# Fitting an antibody to the loops of a deaminase

How does an antibody hold on to a surface made mostly of loops? This site on 2-iminobutanoate/2-iminopropanoate deaminase mixes proline, glycine and serine with greasy and positively charged side chains. A binder has to cover the nonpolar parts without leaving polar groups buried and unpaired.

The target sequence: MSSLIRKVITAAKNPRPIGPYSHAVLVDRTMYISGQVGLDPSSGKLVPGGVAEEAKQALTNMFEILKAAGCDFTNVVKTTVFLTDMNDFGTVNEVYKQFFKSDFPARSAYQVAALPIGAHVEIEAIAVQGPLTTASL

The starting antibody Fv: VH: EVQLVQSGAEVKKPGASVKVSCKASGYNFRVFIMHWVRQAPGQGLEWIGGIQAFEDFTIYRRKFQGRVTMTADTSTSTVYMELSSLRSEDTAVYYCARERKLALDYWGQGTLVTVSS VL: DVQVTQSPSSLSASVGDRVTITCRSSQSLSEFSTYTALSWYLHKPGKAPQLLIYEISDRASGVPDRFSGSGSGTDFTLTISSLQPEDFATYYCMQLHGNTFTFGQGTKVEIK

Backbone model:
């Protein structure tokens, strides 16, 4: 009985973790992507300009991870959006729609007490390597 | 704008310990891995280990496991490398270097450590 | 640990020459990773090493066009298309395997 290959996905442009986590882990065709915050990958600082700019940077950082596995946002089937304030959900959702344009992933969103580096939004995802075919209604 | 400034040269006897500092500026040093690399006279570059201060994680080359300790002081943006049980072959220039894009893009000026009886 | 071997160990060349240095890993990087973490450094006595190339072929900021990197799998190459007086130095490749970096043994480029 053959075992599945567990592959660590690393986006070179993002700060490399040496702690107990990976940017993403790929098993078979399914990729589990760690939560992304609005961290500027060159300075390591949270981007200024509030939760909208943080959401944009978080999804830009996620794209580097998707790209490292030959994926894009159309391969994402699940997201979880963590907020420090649920009143920000509308603002984050407007940014989110710029990246997820059709065939929307399943999504959870909820409020947490705090996020790393003082972030106001964190987004994690599950992706499936392509090609994917969307069933017609 | 990124700068790494190391402590000055040290002379030590065999069996002693040495602690070299590296002060970072111009970026959020806690998020990036800081590495230590040395070069003994007439030898090539040798990687020693690295530290990421945000998660308080270290990784050491197996050869140095048990003799090296890396620590960080976030209030001063400074990382330290301590090497114990010094031998003459530990005589080298020691560099700190920042990792970005899976490479070492900024280096400290180097610290000469001389181990002699 | 993975072994990283540079070739040649030293070479003599004249200003204007094309210089090629190779770096070989004892294991391929791609089996369990989506990145190839291969970089090249220039080192002169009394100075800190300088990053030239990262991710196989990308030049670091301020590095002249005469430096180029290539390769895949276990075999990688640094090329200096037209050697300049300031290029006489020792060159190192470095690879990431798991969480550890390994330097090649170095290649000294000397004036003929």
């Amino acid at each position: 009985m053959s075992s599945l290959i567990r592959k660590v996905i690393t986006a070179a442009k993002n700060p490399r973790p040496i702690g107990p986590y990976s940017h993403a882990v790929l098993v078979d065709r399914t990729m589990y992507i760690s939560g992304q915050v609005g961290l500027d990958p060159s300075s390591g600082k949270l981007v200024p300009g509030g939760v909208a700019e943080e959401a944009k940077q978080a999804l830009t950082n996620m794209f580097e991870i998707l790209k490292a596995a030959g994926c894009d946002f159309t391969n994402v089937v699940k997201t979880t959006v963590f907020l420090t304030d649920m009143n920000d959900f509308g603002t984050v959702n407007e940014v989110y729609k710029q990246f997820f344009k059709s065939d929307f992933p399943a999504r959870s969103a909820y409020q947490v007490a705090a996020l790393p580096i003082g972030a106001h939004v964190e987004i994690e995802a599950i992706a499936v390597q392509g090609p994917l075919t969307t069933a017609s209604l | 704008e990124v700068q790494l400034v190391q402590s000055g040269a040290e002379v030590k006897k065999p069996g002693a310990s040495v602690k070299v500092s590296c002060k970072a500026s111009g970026y959020n040093f806690r998020v990036f891995i800081m590495h230590w690399v040395r070069q003994a006279p007439g030898q090539g570059l040798e990687w020693i280990g690295g530290i990421q201060a945000f998660e308080d994680f270290t990784i050491y080359r197996r050869k140095f496991q048990g003799r090296v300790t890396m620590t960080a002081d976030t209030s001063t943006s400074t990382v330290y490398m301590e090497l114990s049980s010094l031998r003459s072959e530990d005589t080298a220039v020691y560099y700190c270097a920042r990792e970005r894009k899976l490479a070492l893009d900024y280096w400290g000026q180097g610290t000469l450590v001389t181990v002699s009886s | 640990d993975v072994q990283v071997t540079q070739s040649p160990s030293s070479l003599s060349a004249s200003v204007g020459d094309r210089v090629t240095i190779t770096c070989r890993s004892s294991q391929s990087l791609s089996e369990f990773s989506t990145y190839t973490a291969l970089s090249w450094y220039l080192h002169k006595p009394g100075k800190a090493p300088q990053l030239l190339i990262y991710e196989i072929s990308d030049r670091a900021s301020g590095v002249p066009d005469r430096f180029s990197g290539s390769g895949s799998g276990t075999d990688f190459t640094l090329t200096i298309s037209s050697l300049q007086p300031e290029d006489f130095a020792t060159y190192y490749c470095m690879q990431l395997h798991g969480n550890t970096f390994t330097f090649g043994q170095g290649t000294k480029v000397e004036i003929k």

All structures here, and all verdicts on whether binding rises, falls or holds, are computed rather than measured. Numbering is sequential along each chain, not by an antibody scheme, and binder residues are marked heavy or light. Each mutant is made from and compared with the reference, the best design so far.

## Heavy F32Q

What happens when glutamine replaces this CDR-H1 phenylalanine? The mutation is predicted to be severely damaging. Heavy Phe32 rests against target Pro15, Ser42, Ser43 and Gly44, whereas the mutant cannot be placed reliably on the target. The ring probably bridges these two loops in a way that a flexible, polar side chain cannot.

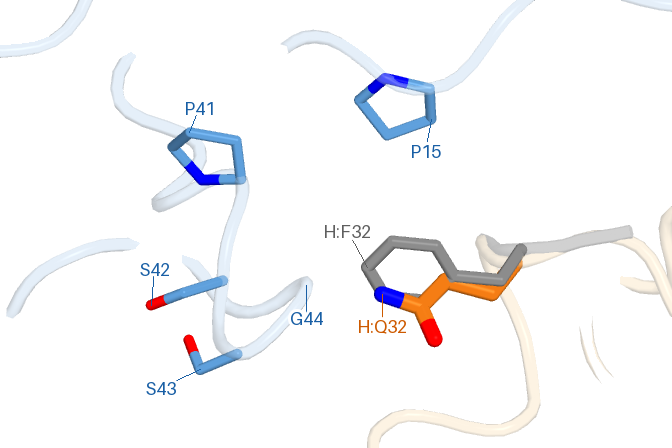
Heavy F32Q beside target Pro15 and Pro41 to Gly44, with the old side chain gray, the new one orange and target residues blue. Only one of the repeated predictions is pictured each time, with dashes for its possible hydrogen bonds; the discussion ignores those that don't recur across predictions.

## Heavy E55D + R100Q

How does a shorter acid in CDR-H2 combine with a neutral amide in CDR-H3? The pair is predicted to be advantageous and becomes the reference. Heavy Arg100 hydrogen-bonds to the backbone of target Pro41 and leans on Ser42, while glutamine only grazes them. Either acid at heavy 55 makes little contact. Elsewhere, heavy Gln52 gains hydrogen bonds to the target backbone at Arg16 and Ile18. These may explain the gain, though neither mutation can be credited alone.

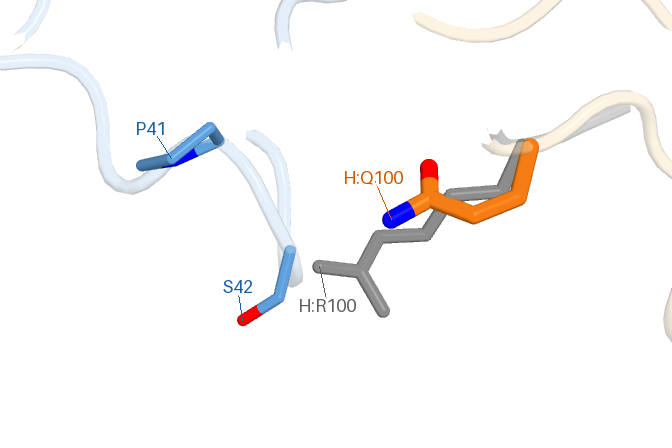
Heavy R100Q with target Pro41 and Ser42.

## Light L96D

What does an acid do at this CDR-L3 position? The predicted effect is very damaging. Light Leu96 lies against target Arg16, and with aspartate no dependable complex emerges. That arginine already has a salt bridge to heavy Glu99, so it may need nonpolar cover more than a second charge.

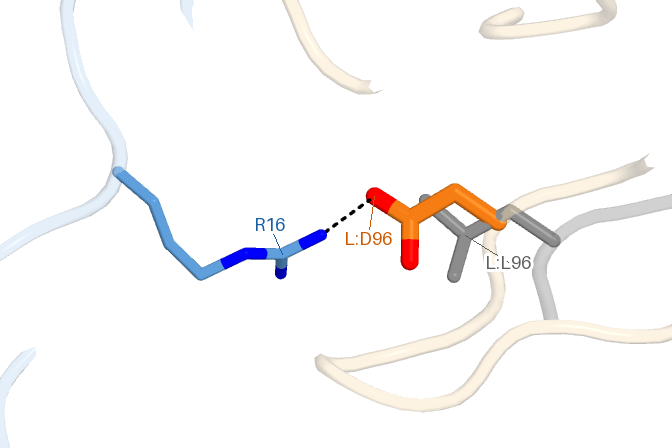
Light L96D with target Arg16.

## Heavy L102W + light Y35Q

What if CDR-H3 gains an aromatic side chain while CDR-L1 loses one? Together the mutations are predicted to be highly damaging. Heavy Leu102 contacts target Ala12 and Arg16, and light Tyr35 contacts target Thr10, but the mutant's binding geometry is uncertain. Tryptophan may crowd the space around the arginine, although the two effects cannot be separated.

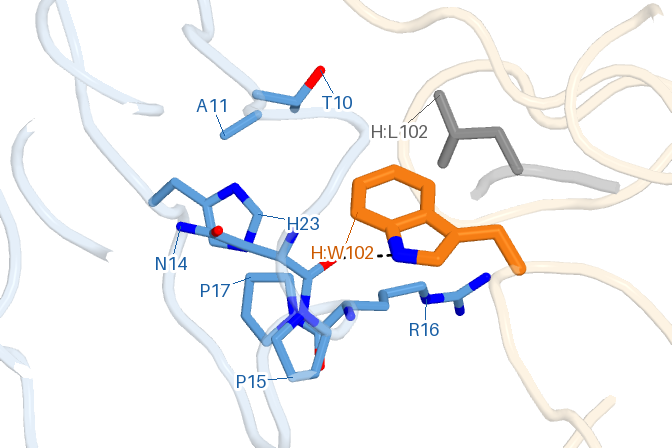
Heavy L102W amid target Thr10, Ala11, Asn14 to Pro17, and His23.

## Light E55A

Does trimming this CDR-L2 glutamate matter? Alanine is predicted to be tolerated, and the reference stays. Light Glu55 touches target Ala12, while alanine makes no lasting contact, suggesting that this touch contributes little.

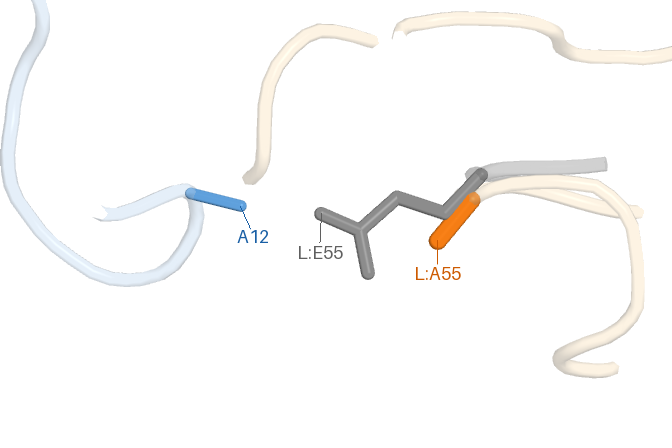
Light E55A with target Ala12.

## Heavy Q52R

How does arginine fare in place of this CDR-H2 glutamine? It is predicted to be strongly damaging. Heavy Gln52 hydrogen-bonds to the backbone of target Arg16 and Ile18 and nestles against Pro17 and Ile18. The mutant yields no trustworthy bound structure. Arginine is plausibly too long for those bonds, and it would bring positive charge near target Arg16.

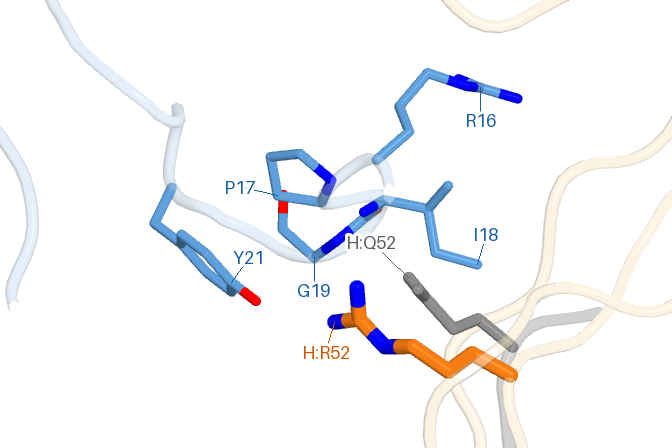
Heavy Q52R with target Arg16 to Gly19 and Tyr21.

## Heavy K101E

What follows from reversing a charge in CDR-H3? The reversal is predicted to be advantageous and joins the reference. Heavy Lys101 only brushes target Ala12, whereas glutamate settles against target Lys13. No salt bridge appears, so the benefit may come from removing a positive charge near that lysine.

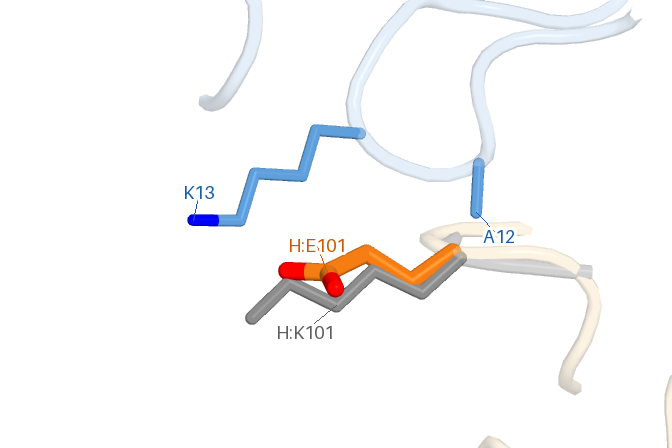
Heavy K101E with target Ala12 and Lys13.

## Heavy F57V

What happens when this CDR-H2 ring shrinks to valine? The prediction is that valine is tolerated, leaving the reference unchanged. Heavy Phe57 spans target Ile18, Gly19 and Pro20. Valine gives up the proline, and heavy Gln52 loses touch with target Pro17, apparently at little net cost.

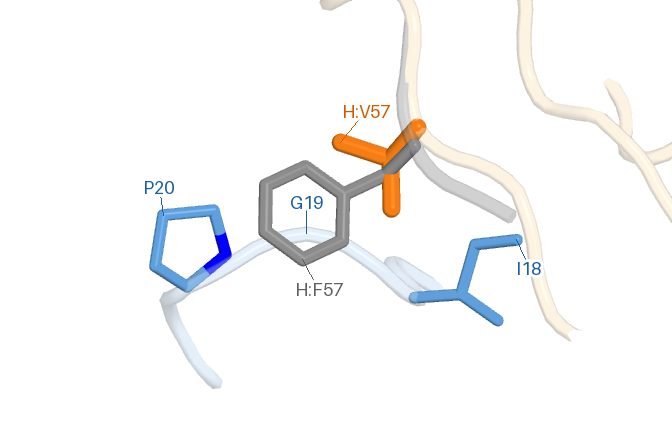
Heavy F57V with target Ile18, Gly19 and Pro20.

## Light E31K

What follows from reversing a charge in CDR-L1? It is predicted to be neutral and is not kept. Light Glu31 has no stable target contact, and lysine merely skims target Lys7. The position seems too peripheral for its charge to matter much.

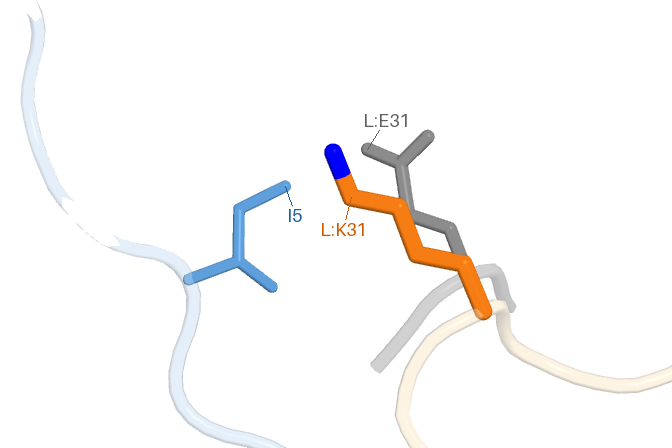
Light E31K with target Ile5.

## Heavy Q52I

How does a branched hydrocarbon compare with glutamine here? Isoleucine is predicted to be damaging. It still meets target Ile18, but loses the Pro17 contact and cannot make the side-chain hydrogen bonds to the target backbone. New contacts, heavy Asp55 with target Gly19 and light Thr34 with target Ala68, do not compensate, and heavy Val31 slips off target Pro15. Taken with the arginine mutant, this suggests a need for both glutamine's length and its polarity.

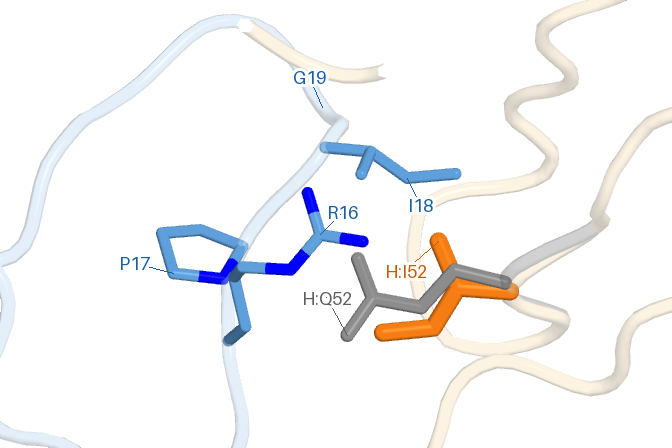
Heavy Q52I with target Arg16 to Gly19.

## Light Y35A

What does cutting this CDR-L1 tyrosine back to alanine do? The cut is predicted to be advantageous, giving a new reference. Alanine keeps the contact with target Thr10, and neighboring light Thr34 gains a backbone-to-backbone hydrogen bond with target Val8. Removing the ring may let the two backbones approach each other.

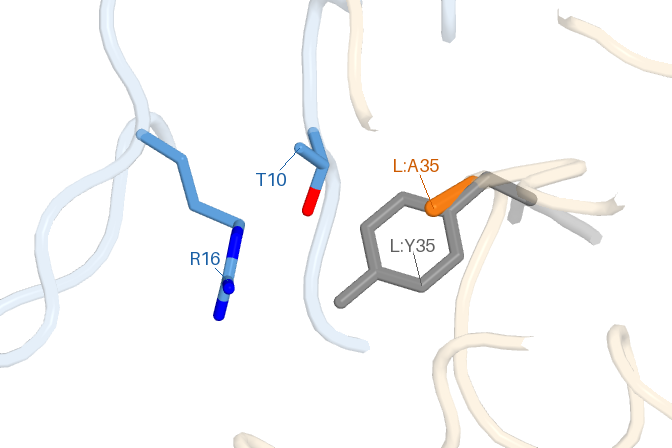
Light Y35A with target Thr10 and Arg16.

## Heavy F57S

How does serine do in place of heavy Phe57? It is predicted to be advantageous and is carried forward. Serine retains target Ile18 while giving up Gly19 and Pro20, so the contacts do not explain the gain. Since valine is merely tolerated, a still smaller or more polar side chain may suit this spot.

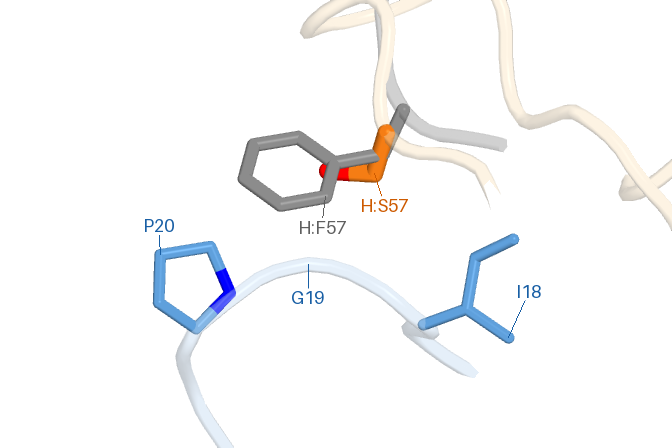
Heavy F57S with target Ile18, Gly19 and Pro20.

## Heavy F54L + E101Y

What if CDR-H2 loses a ring and CDR-H3 gains one? This combination is predicted to be tolerated, and the reference stands. Leucine loses the contact of heavy Phe54 with target Pro116. Heavy Tyr101 stays against target Lys13 and adds a backbone-to-backbone hydrogen bond with Ala12, while heavy Gln100 bonds to the backbone of target Lys13. However, light Thr34 and Ala35 lose their links to target Val8 and Thr10. Gains and losses may simply cancel.

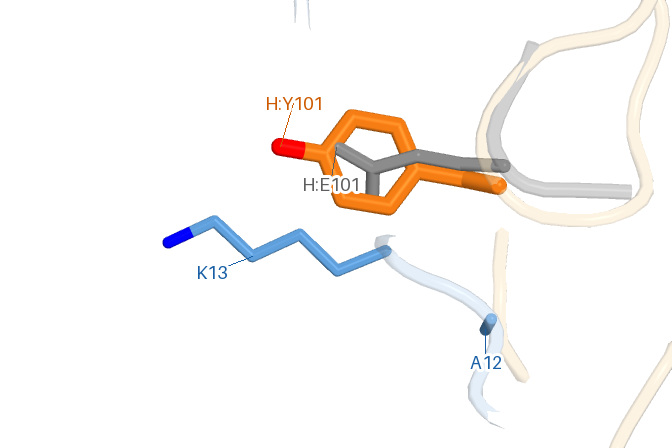
Heavy E101Y with target Ala12 and Lys13.

## Heavy E101S

Does the negative charge at heavy 101 matter? Serine is predicted to be tolerated, though the reference keeps glutamate. The close contact with target Lys13 fades to a light touch there and on Ala12, while heavy Asn28 picks up target Lys45. This supports the idea that losing lysine at heavy 101 counts for more than gaining an acid.

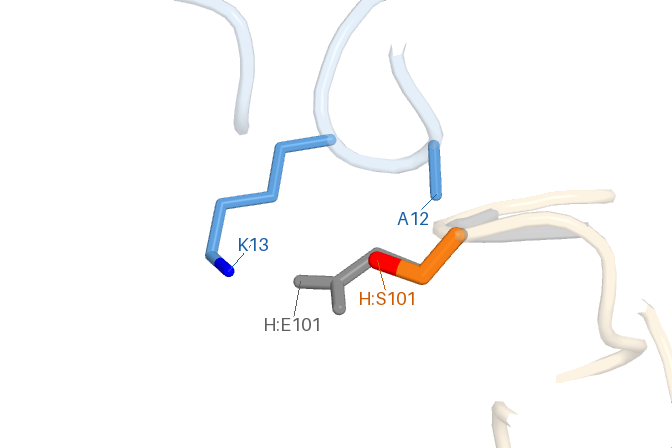
Heavy E101S with target Ala12 and Lys13.

## Heavy R30I

What happens when this CDR-H1 arginine becomes isoleucine? Predicted to be advantageous, the mutant takes over as the reference. Neither side chain touches the target consistently. Heavy Val31 loses target Pro15 and light Phe32 loses target Ile5, so the contacts offer no explanation. Less positive charge near a basic site is one possibility.

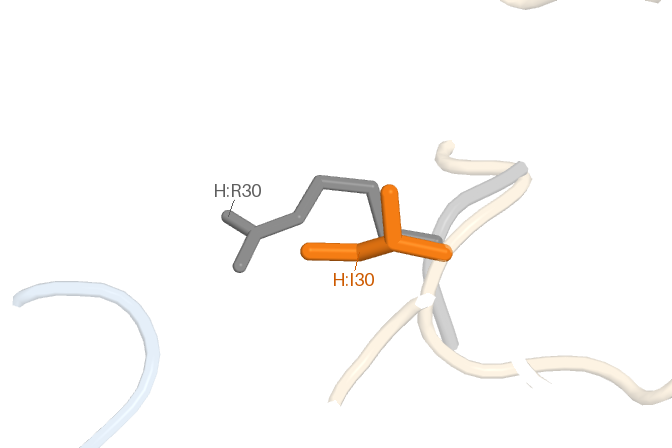
Heavy R30I, with no target residue close enough to be drawn.

## Heavy I33L + T58S

How do two conservative swaps in CDR-H1 and CDR-H2 play out? They are predicted to be severely damaging. Like isoleucine, heavy Leu33 contacts target Arg16 and Ile18, and either residue at heavy 58 just grazes target Ile18. These unchanged contacts do not account for the loss. Both swaps remove a branch next to the backbone, which might alter the fit, but neither is tested alone.

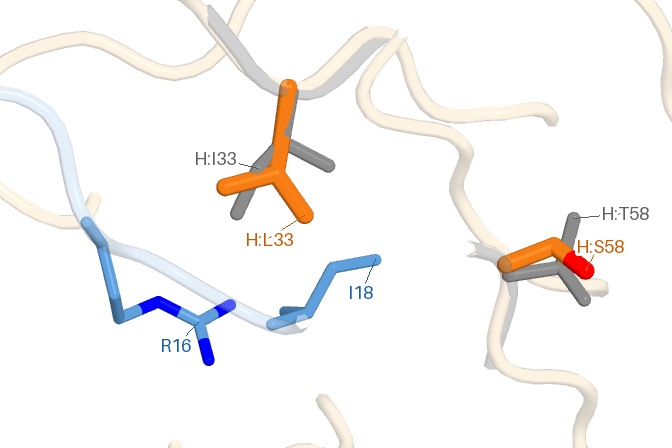
Heavy I33L + T58S with target Arg16 and Ile18.

## Heavy R30I + E55D + F57S + R100Q + K101E + light Y35A

The best design overall carries these mutations and is predicted to bind far better than the start.

Its sequence: VH: EVQLVQSGAEVKKPGASVKVSCKASGYNFIVFIMHWVRQAPGQGLEWIGGIQAFDDSTIYRRKFQGRVTMTADTSTSTVYMELSSLRSEDTAVYYCAREQELALDYWGQGTLVTVSS VL: DVQVTQSPSSLSASVGDRVTITCRSSQSLSEFSTATALSWYLHKPGKAPQLLIYEISDRASGVPDRFSGSGSGTDFTLTISSLQPEDFATYYCMQLHGNTFTFGQGTKVEIK

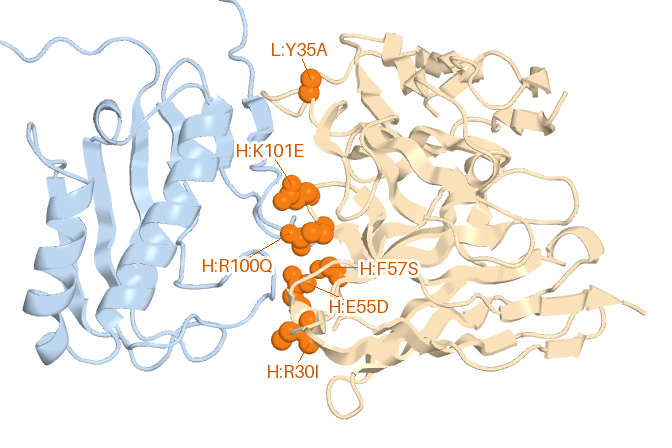
The whole final complex, with the target pale blue, the binder pale orange and side chains that differ from the start as orange spheres.

## What this target wants from a binder

The modelled interface centers on target Arg16 and Ile18. The arginine takes a salt bridge from heavy Glu99, a hydrogen bond from light Asn99, and nonpolar cover from heavy Ile33, heavy Leu102 and light Leu96. Heavy Ile33, Gln52, Ser57 and Ile59 gather around the isoleucine. Nearby, heavy Asn28, Val31, Phe32 and Gln100 hold the target loop from Leu39 to Gly44.

The predictions favor an aromatic ring at heavy 32, glutamine at heavy 52 to bond with the target backbone, and leucine at light 96. They also favor serine at heavy 57, alanine at light 35, and replacing the positive side chains at heavy 30 and 101. They argue against an acid at light 96 and against arginine or isoleucine at heavy 52. Enlarging heavy 102 or reshaping heavy 33 also looks risky, though that evidence comes only from paired mutations.